Researcher: The target is a BRCT domain-containing protein from Streptosporangiaceae, possibly just one domain of it: MRRFELQPGDQVVFTGEMDDDREVWEGRARQAGYLPHPNVTKKVRLVVAADPDSLSGKARKARAYGIPIVTPHAFVGMLG

The starting binder is a nanobody: EVQLVESGGGLVQAGGSLRLSCVASGIISEDSVLAWYRQPPGNERDWVATIVLGNTFYADSVKGRFTVSRDNAKNTLYLQMNSLEPEDTATYYCWDRDADIWGQGTLVTVSS

Co-folded model of the target and the binder:
Amino acid sequence: MRRFELQPGDQVVFTGEMDDDREVWEGRARQAGYLPHPNVTKKVRLVVAADPDSLSGKARKARAYGIPIVTPHAFVGMLG
Amino acid sequence: EVQLVESGGGLVQAGGSLRLSCVASGIISEDSVLAWYRQPPGNERDWVATIVLGNTFYADSVKGRFTVSRDNAKNTLYLQMNSLEPEDTATYYCWDRDADIWGQGTLVTVSS
């Protein structure tokens, strides 16, 4: 099948210290057809973190669940 | 284990309306991503609409004309289609993204 690809309605979590307001980042996700979510659950499809190697609770959950972690820059590139 | 069954398709004149139903045979989680896709004759399956946790998303071609909704008590997903055009002619499928389960489809034919 295909490598990783987000689908309409997929849940995305933003975590860690970001340059801009989290509301701005979540707005970008909504405009692209994705659903920002505050917590990392097994249903979450992507985590966006300023530091993908972070030891934060959300980053650890993402790695434990096998959820991809990308930088904000990489996330913008996925929006096309 | 879970099965999805679409119904409500048929022949309708341009400008008309139809409501499609997709009934699930088992419990579908409230946080499941449920979607409608359609496959026009001789074409690939195209995304139409999605509902998840009360949030709805629509393809540009159907915005303002189609409404997706869900009745959790009946385990049913709906697609209200208004102002139908001949280009909406397709087999419509419901999809549970998390289970990767599709229904059998229901044919909608819009005549000019």
């Amino acid at each position: 099948m295909r490598r990783f690809e987000l689908q309409p309605g997929d849940q995305v979590v933003f975590t860690g210290e970001m340059d801009d307001d989290r509301e701005v980042w979540e707005g970008r996700a909504r405009q692209a057809g994705y659903l920002p979510h505050p917590n990392v659950t097994k249903k979450v499809r992507l985590v966006v973190a300023a530091d993908p190697d972070s030891l934060s609770g959300k980053a650890r959950k993402a790695r434990a669940y096998g959820i991809p972690i990308v930088t904000p820059h990489a996330f913008v590139g996925m929006l096309g | 284990e879970v099965q999805l069954v679409e119904s409500g398709g048929g022949l309708v004149q341009a400008g008309g309306s139809l409501r499609l139903s997709c009934v699930a045979s088992g419990i579908i989680s409230e946080d499941s991503v449920l979607a409608w896709y359609r496959q026009p004759p001789g074409n690939e399956r195209d995304w139409v609409a999605t509902i998840v946790l009360g949030n709805t998303f629509y393809a540009d071609s159907v915005k303002g004309r189609f409404t997706v909704s869900r009745d959790n008590a009946k385990n049913t997903l709906y697609l209200q289609m208004n102002s139908l055009e001949p280009e909406d002619t397709a087999t419509y499928y419901c999809w549970d993204r998390d289970a990767d389960i599709w229904g059998q489809g229901t044919l909608v034919t819009v005549s000019s």

What does the site offer?

Modeller: Mostly loops: target Gln7 through Asp10, Gly33 through Leu35, and the basic Lys43 and Arg45, plus Gln11 on a strand. Every structure and outcome here comes from computation, not from an experiment.

Researcher: The first design has the binder mutations Ser32Asp and Ala99Leu. Ser32 in CDR1 grazes target Lys43, while Ala99 in CDR3 has no stable contact.

Modeller: The pair is predicted to be harmful. No reliable pose emerges, so the cause is unclear, and the starting design remains the parent.

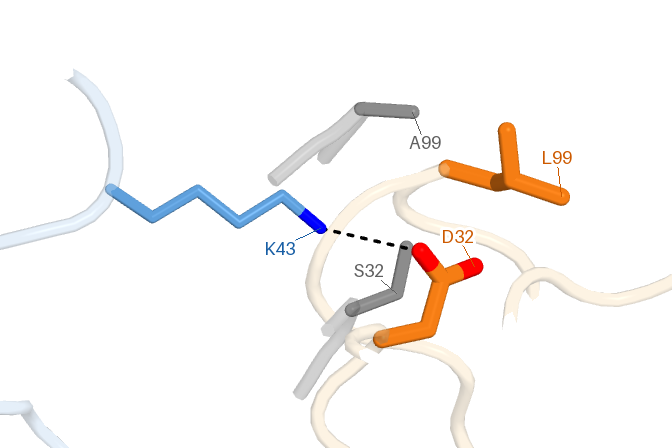
Ser32Asp and Ala99Leu with target Lys43, showing old side chains in gray, new ones in orange and target residues in blue. These views use one predicted model apiece and draw its polar contacts as dashes; only those that persist from model to model count as bonds in the text.

Researcher: What about Ser32Asp with Asn55Thr? Asn55, in CDR2, rests against target Leu35.

Modeller: This is predicted to be deleterious. The pose is uncertain, though branched threonine may fit poorly against that leucine.

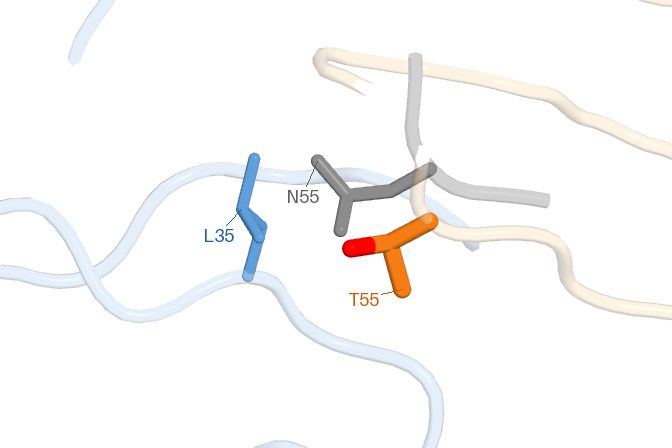
Asn55Thr beside target Leu35.

Researcher: Val52Tyr and Gly54Asp both alter CDR2. Val52 sits against target Gly9 and Leu35, and Gly54 has no steady partner.

Modeller: Together they are predicted to be harmful. Tyrosine might crowd the space valine fills, but no dependable structure confirms that.

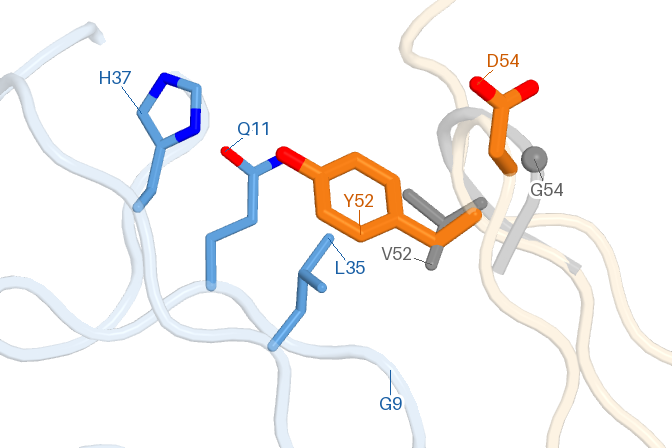
Val52Tyr and Gly54Asp laid onto the parent's pose, with target Gly9, Gln11, Leu35 and His37.

Researcher: And Ser32Asp, near target Lys43, with Asp100Asn, at a CDR3 position lacking steady contact?

Modeller: The prediction is neutral, so the parent stays. Where the new side chains settle is unresolved.

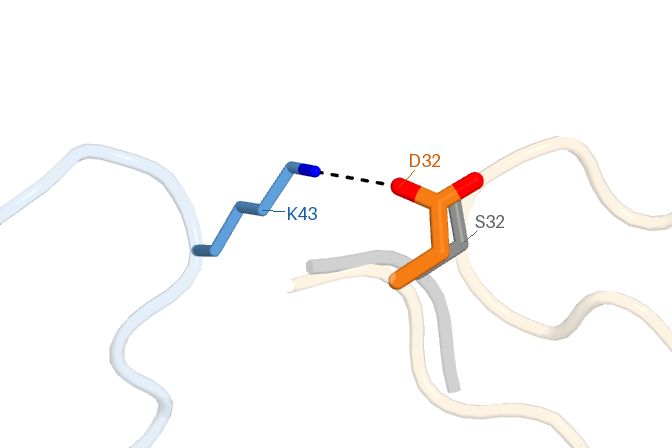
Ser32Asp beside target Lys43.

Researcher: Suppose Asp100Asn comes with Asn55Thr, at the contact with target Leu35.

Modeller: That is predicted to be deleterious, with no clear pose. Both Thr55 designs lose ground, which casts suspicion on threonine without isolating it.

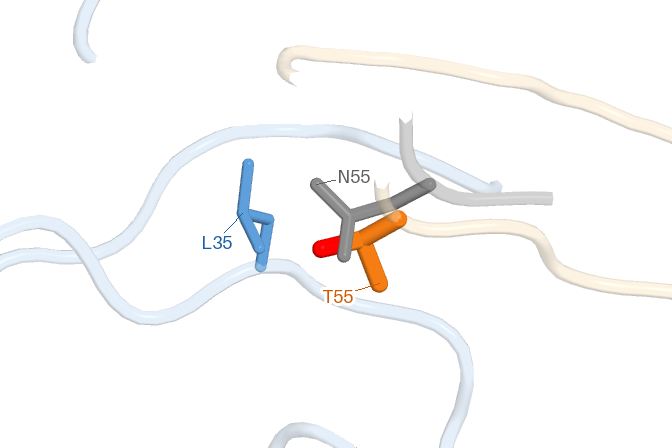
Asn55Thr with target Leu35.

Researcher: Next come Asp31Glu and Phe57Leu. Asp31 in CDR1 forms a salt bridge with target Lys43, and Phe57 in CDR2 covers target Gly9, Gly33, Tyr34 and Leu35.

Modeller: They are predicted to be harmful. The geometry is uncertain, but leucine may cover this glycine-rich surface less well than a flat ring.

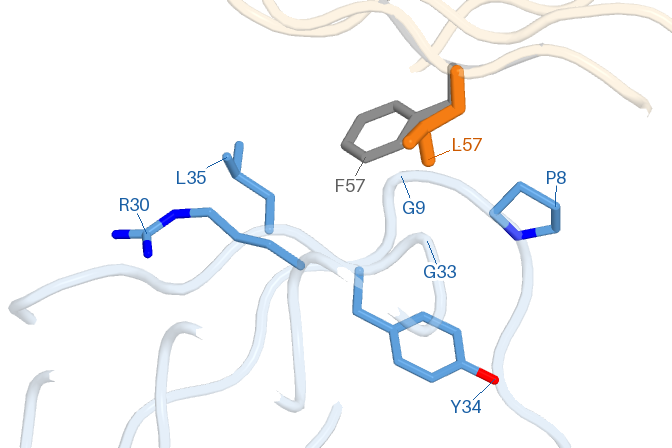
Phe57Leu laid onto the parent's pose, near target Gly9, Gly33, Tyr34 and Leu35.

Researcher: How about Asp31Glu with Asn55Ile, changing residues that touch target Lys43 and Leu35?

Modeller: The prediction is deleterious, without a trustworthy pose. Glutamate keeps the charge, so its extra length or the branched isoleucine could be responsible.

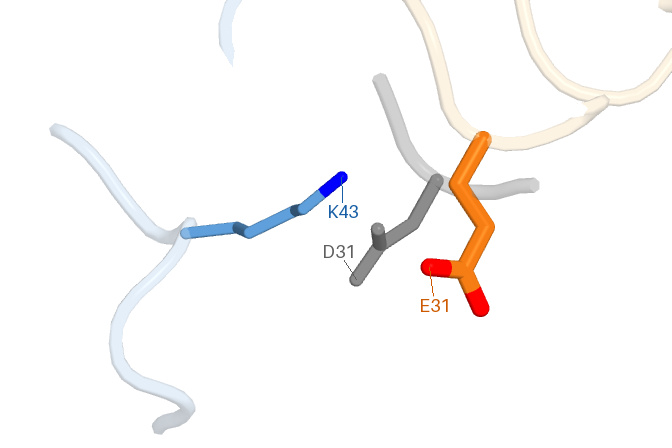
Asp31Glu beside target Lys43.

Researcher: Asp31Ser replaces the acid paired with target Lys43, and Val33Thr changes a CDR1 residue brushing target Pro8 and Gly9. What follows?

Modeller: This design is predicted to be strongly beneficial and becomes the parent. Binder Ser31 and Ser32 hydrogen-bond to target Lys43, which loses its salt bridge to binder Asp98. Thr33 lightly touches target Gly9 and Gln11. Its hydroxyl may suit that polar edge, though either mutation could supply the gain.

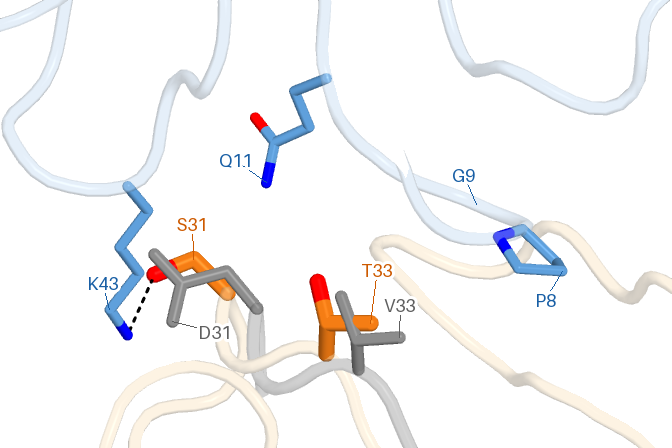
Asp31Ser and Val33Thr with target Pro8, Gly9, Gln11 and Lys43.

Researcher: Then Ser31Gly and Thr33Asn, altering that new hydrogen bond and that light contact?

Modeller: They are predicted to be harmless but bring no gain, and are not kept. Gly31 only skims target Gln11 and Lys43, while Asn33 hydrogen-bonds to target Asp10 and the Pro8 backbone. The lysine loses its serine hydrogen bonds but regains the bridge to binder Asp98, so the changes may cancel.

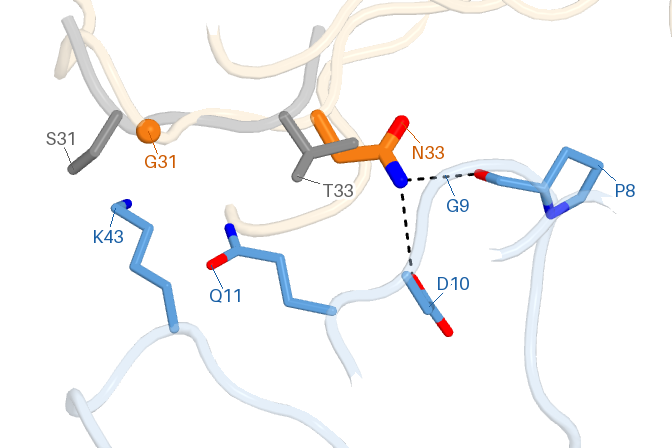
Thr33Asn and Ser31Gly with target Pro8, Asp10, Gln11 and Lys43.

Researcher: Consider Ser32Tyr and Thr50Phe. Ser32 hydrogen-bonds to target Lys43, and Thr50 in CDR2 just reaches target Pro8 and Gly9.

Modeller: The pair is predicted to be severely harmful. No convincing pose results, perhaps because the rings need more room than these positions offer.

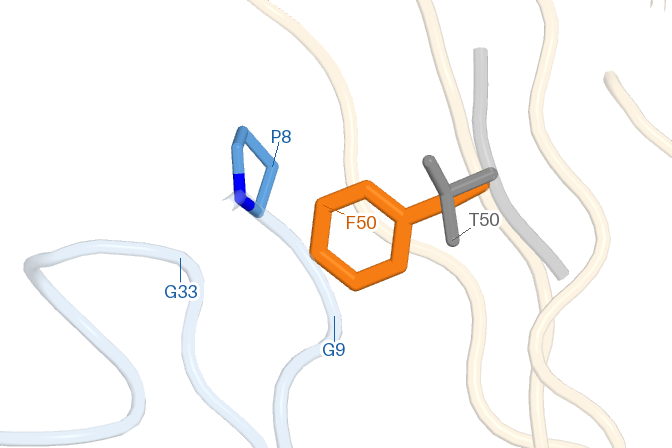
Thr50Phe near target Pro8, Gly9 and Gly33.

Researcher: Ser29Asp and Ser31Asp replace CDR1 serines that hydrogen-bond to target Lys43. How do they fare?

Modeller: They are predicted to be helpful, and both carry forward. Each aspartate forms a salt bridge with the lysine, and Asp31 adds a backbone hydrogen bond to target Gln11. Complementary charge probably explains the gain.

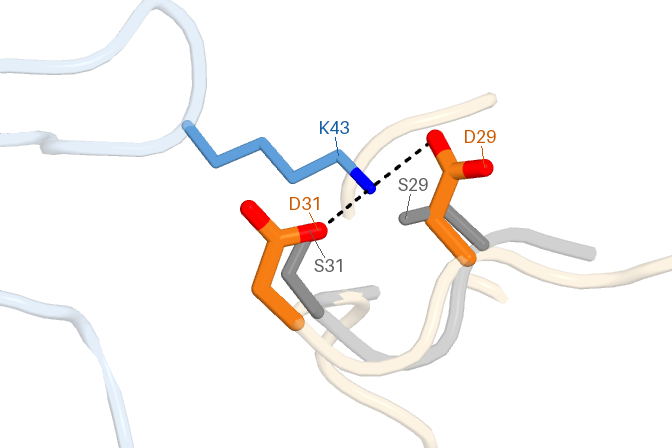
Ser31Asp and Ser29Asp around target Lys43.

Researcher: What of Asp29Leu and Thr33Ala? Asp29 pairs with target Lys43, and Thr33 grazes target Pro8, Gly9 and Gln11.

Modeller: The prediction is strongly deleterious. The pose is unresolved, but leucine cannot form a salt bridge and alanine lacks the hydroxyl, and either loss could matter.

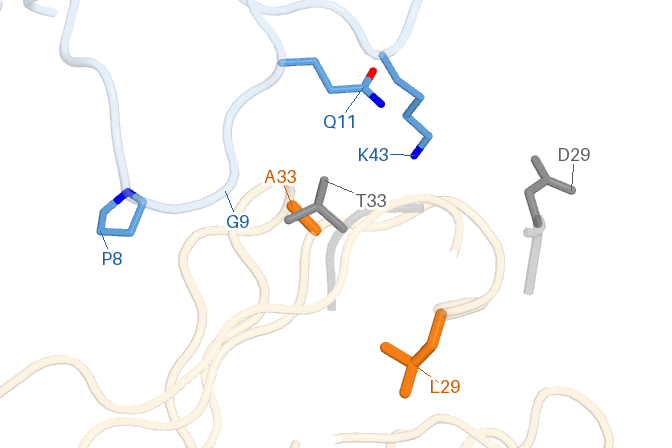
Thr33Ala and Asp29Leu with target Pro8, Gly9, Gln11 and Lys43.

Researcher: And Asn55Arg with Phe57Met, where both old residues lie against the patch around target Leu35?

Modeller: These are predicted to be very harmful. Met57 keeps target Gly9 but loses Gly33, Tyr34 and Leu35. Arg55 still touches target Leu35 but approaches target Arg30. Lost packing and charge repulsion probably outweigh a new contact between binder Trp95 and target Gln7.

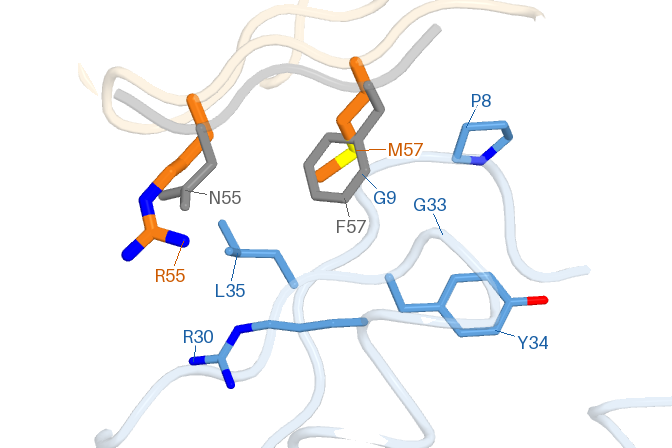
Phe57Met and Asn55Arg with target Gly9, Arg30, Tyr34 and Leu35.

Researcher: Take Asp29Tyr and Arg97Ser. Asp29 bridges to target Lys43, while Arg97 in CDR3 bridges to target Asp10 and touches target Gln7 and Arg45.

Modeller: This design is predicted to be highly deleterious. It has no reliable pose, plausibly because neither replacement can keep its salt bridge.

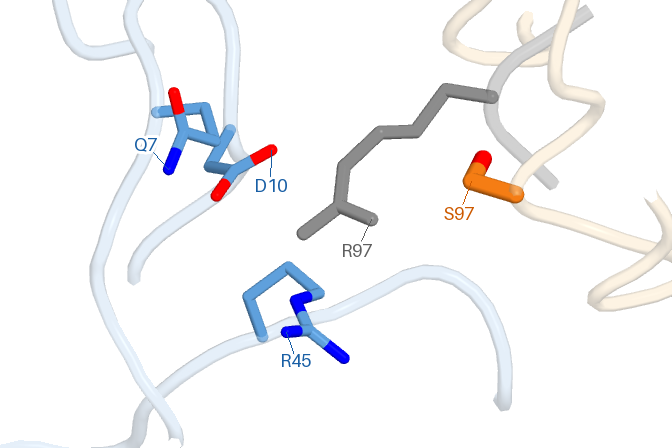
Arg97Ser with target Gln7, Asp10 and Arg45.

Researcher: What if those same salt-bridging residues change by Asp29Glu and Arg97Trp?

Modeller: A large harmful effect is predicted, and the placement is uncertain. Glutamate preserves its position's charge, which points tentatively to losing the arginine.

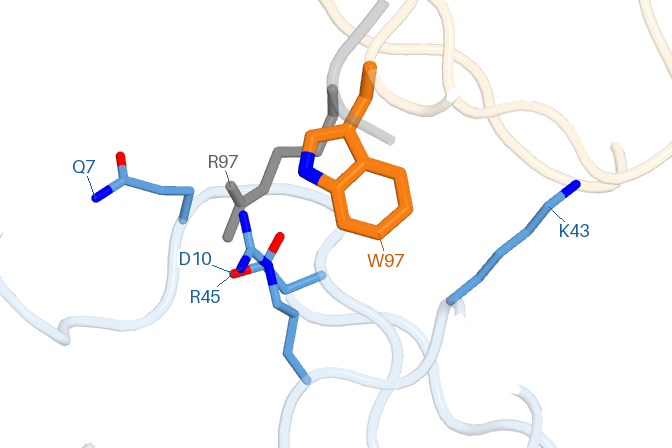
Arg97Trp with target Gln7, Asp10, Lys43 and Arg45.

Researcher: Now Thr33Ala with Phe57Gln, changing the light touch near target Gly9 and the ring against target Tyr34 and Leu35?

Modeller: They are predicted to be severely deleterious. The new contacts are unknown, but polar glutamine is probably a poor substitute for aromatic packing.

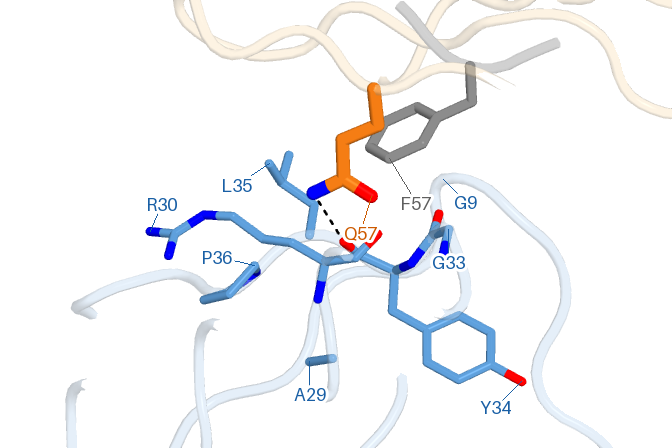
Phe57Gln near target Gly9, Gly33, Tyr34 and Leu35.

Researcher: Ser32Asp and Asp100Asn return on the current parent. Here Ser32 hydrogen-bonds to target Lys43, and Asp100 has no steady partner.

Modeller: The pair is predicted to be beneficial and is kept. Asp32 forms a salt bridge with the lysine, Asn100 makes no stable contact, and binder Asp31 loses its backbone bond to target Gln11. The same pair is neutral on the starting design, so the altered CDR1 may position Asp32 better.

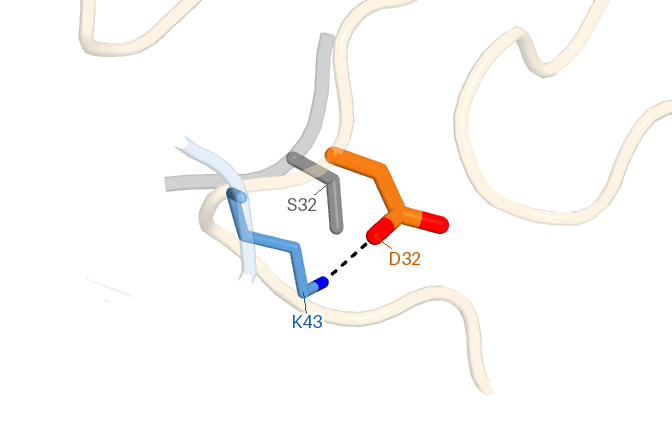
Ser32Asp with target Lys43.

Researcher: And Asp31Ser with Phe57Thr, replacing an acid on target Lys43 and the ring over target Gly33 through Leu35?

Modeller: That is predicted to be very harmful, leaving no credible pose. Ser31 appears in an earlier improvement, so loss of the ring is the likelier cause.

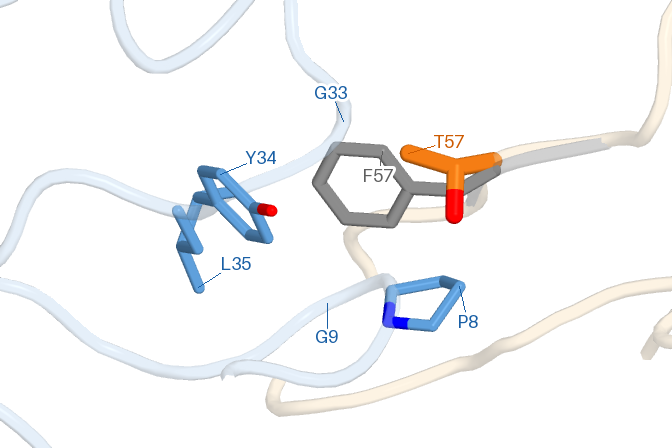
Phe57Thr laid onto the parent's pose, near target Gly9, Gly33, Tyr34 and Leu35.

Researcher: Which design is best overall?

Modeller: The one carrying Ser29Asp, Ser32Asp, Val33Thr and Asp100Asn, with Asp31 restored: EVQLVESGGGLVQAGGSLRLSCVASGIIDEDDTLAWYRQPPGNERDWVATIVLGNTFYADSVKGRFTVSRDNAKNTLYLQMNSLEPEDTATYYCWDRDANIWGQGTLVTVSS

It is predicted to be far better than the start, with moderate confidence in its interface.

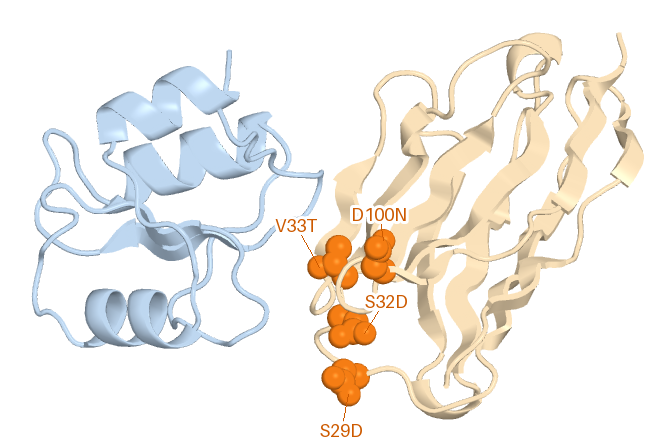
The final complex, with the target pale blue, the binder pale orange and side chains differing from the start as orange spheres.

Researcher: What does this target want from a binder?

Modeller: The predictions favor short acidic side chains at binder positions 29, 31 and 32 around target Lys43, with a small polar residue at 33. They favor keeping binder Phe57 across target Gly9 and Gly33 through Leu35, with binder Val52, Leu53 and Asn55 also against that leucine. In CDR3, Arg97 pairs with target Asp10, and Asp98 with target Arg45.

They disfavor replacing Phe57 or Arg97, changing Asp29 or Asn55, and putting large rings at 32, 50 or 52. Because every mutation comes paired with another, these preferences for single positions remain inferences.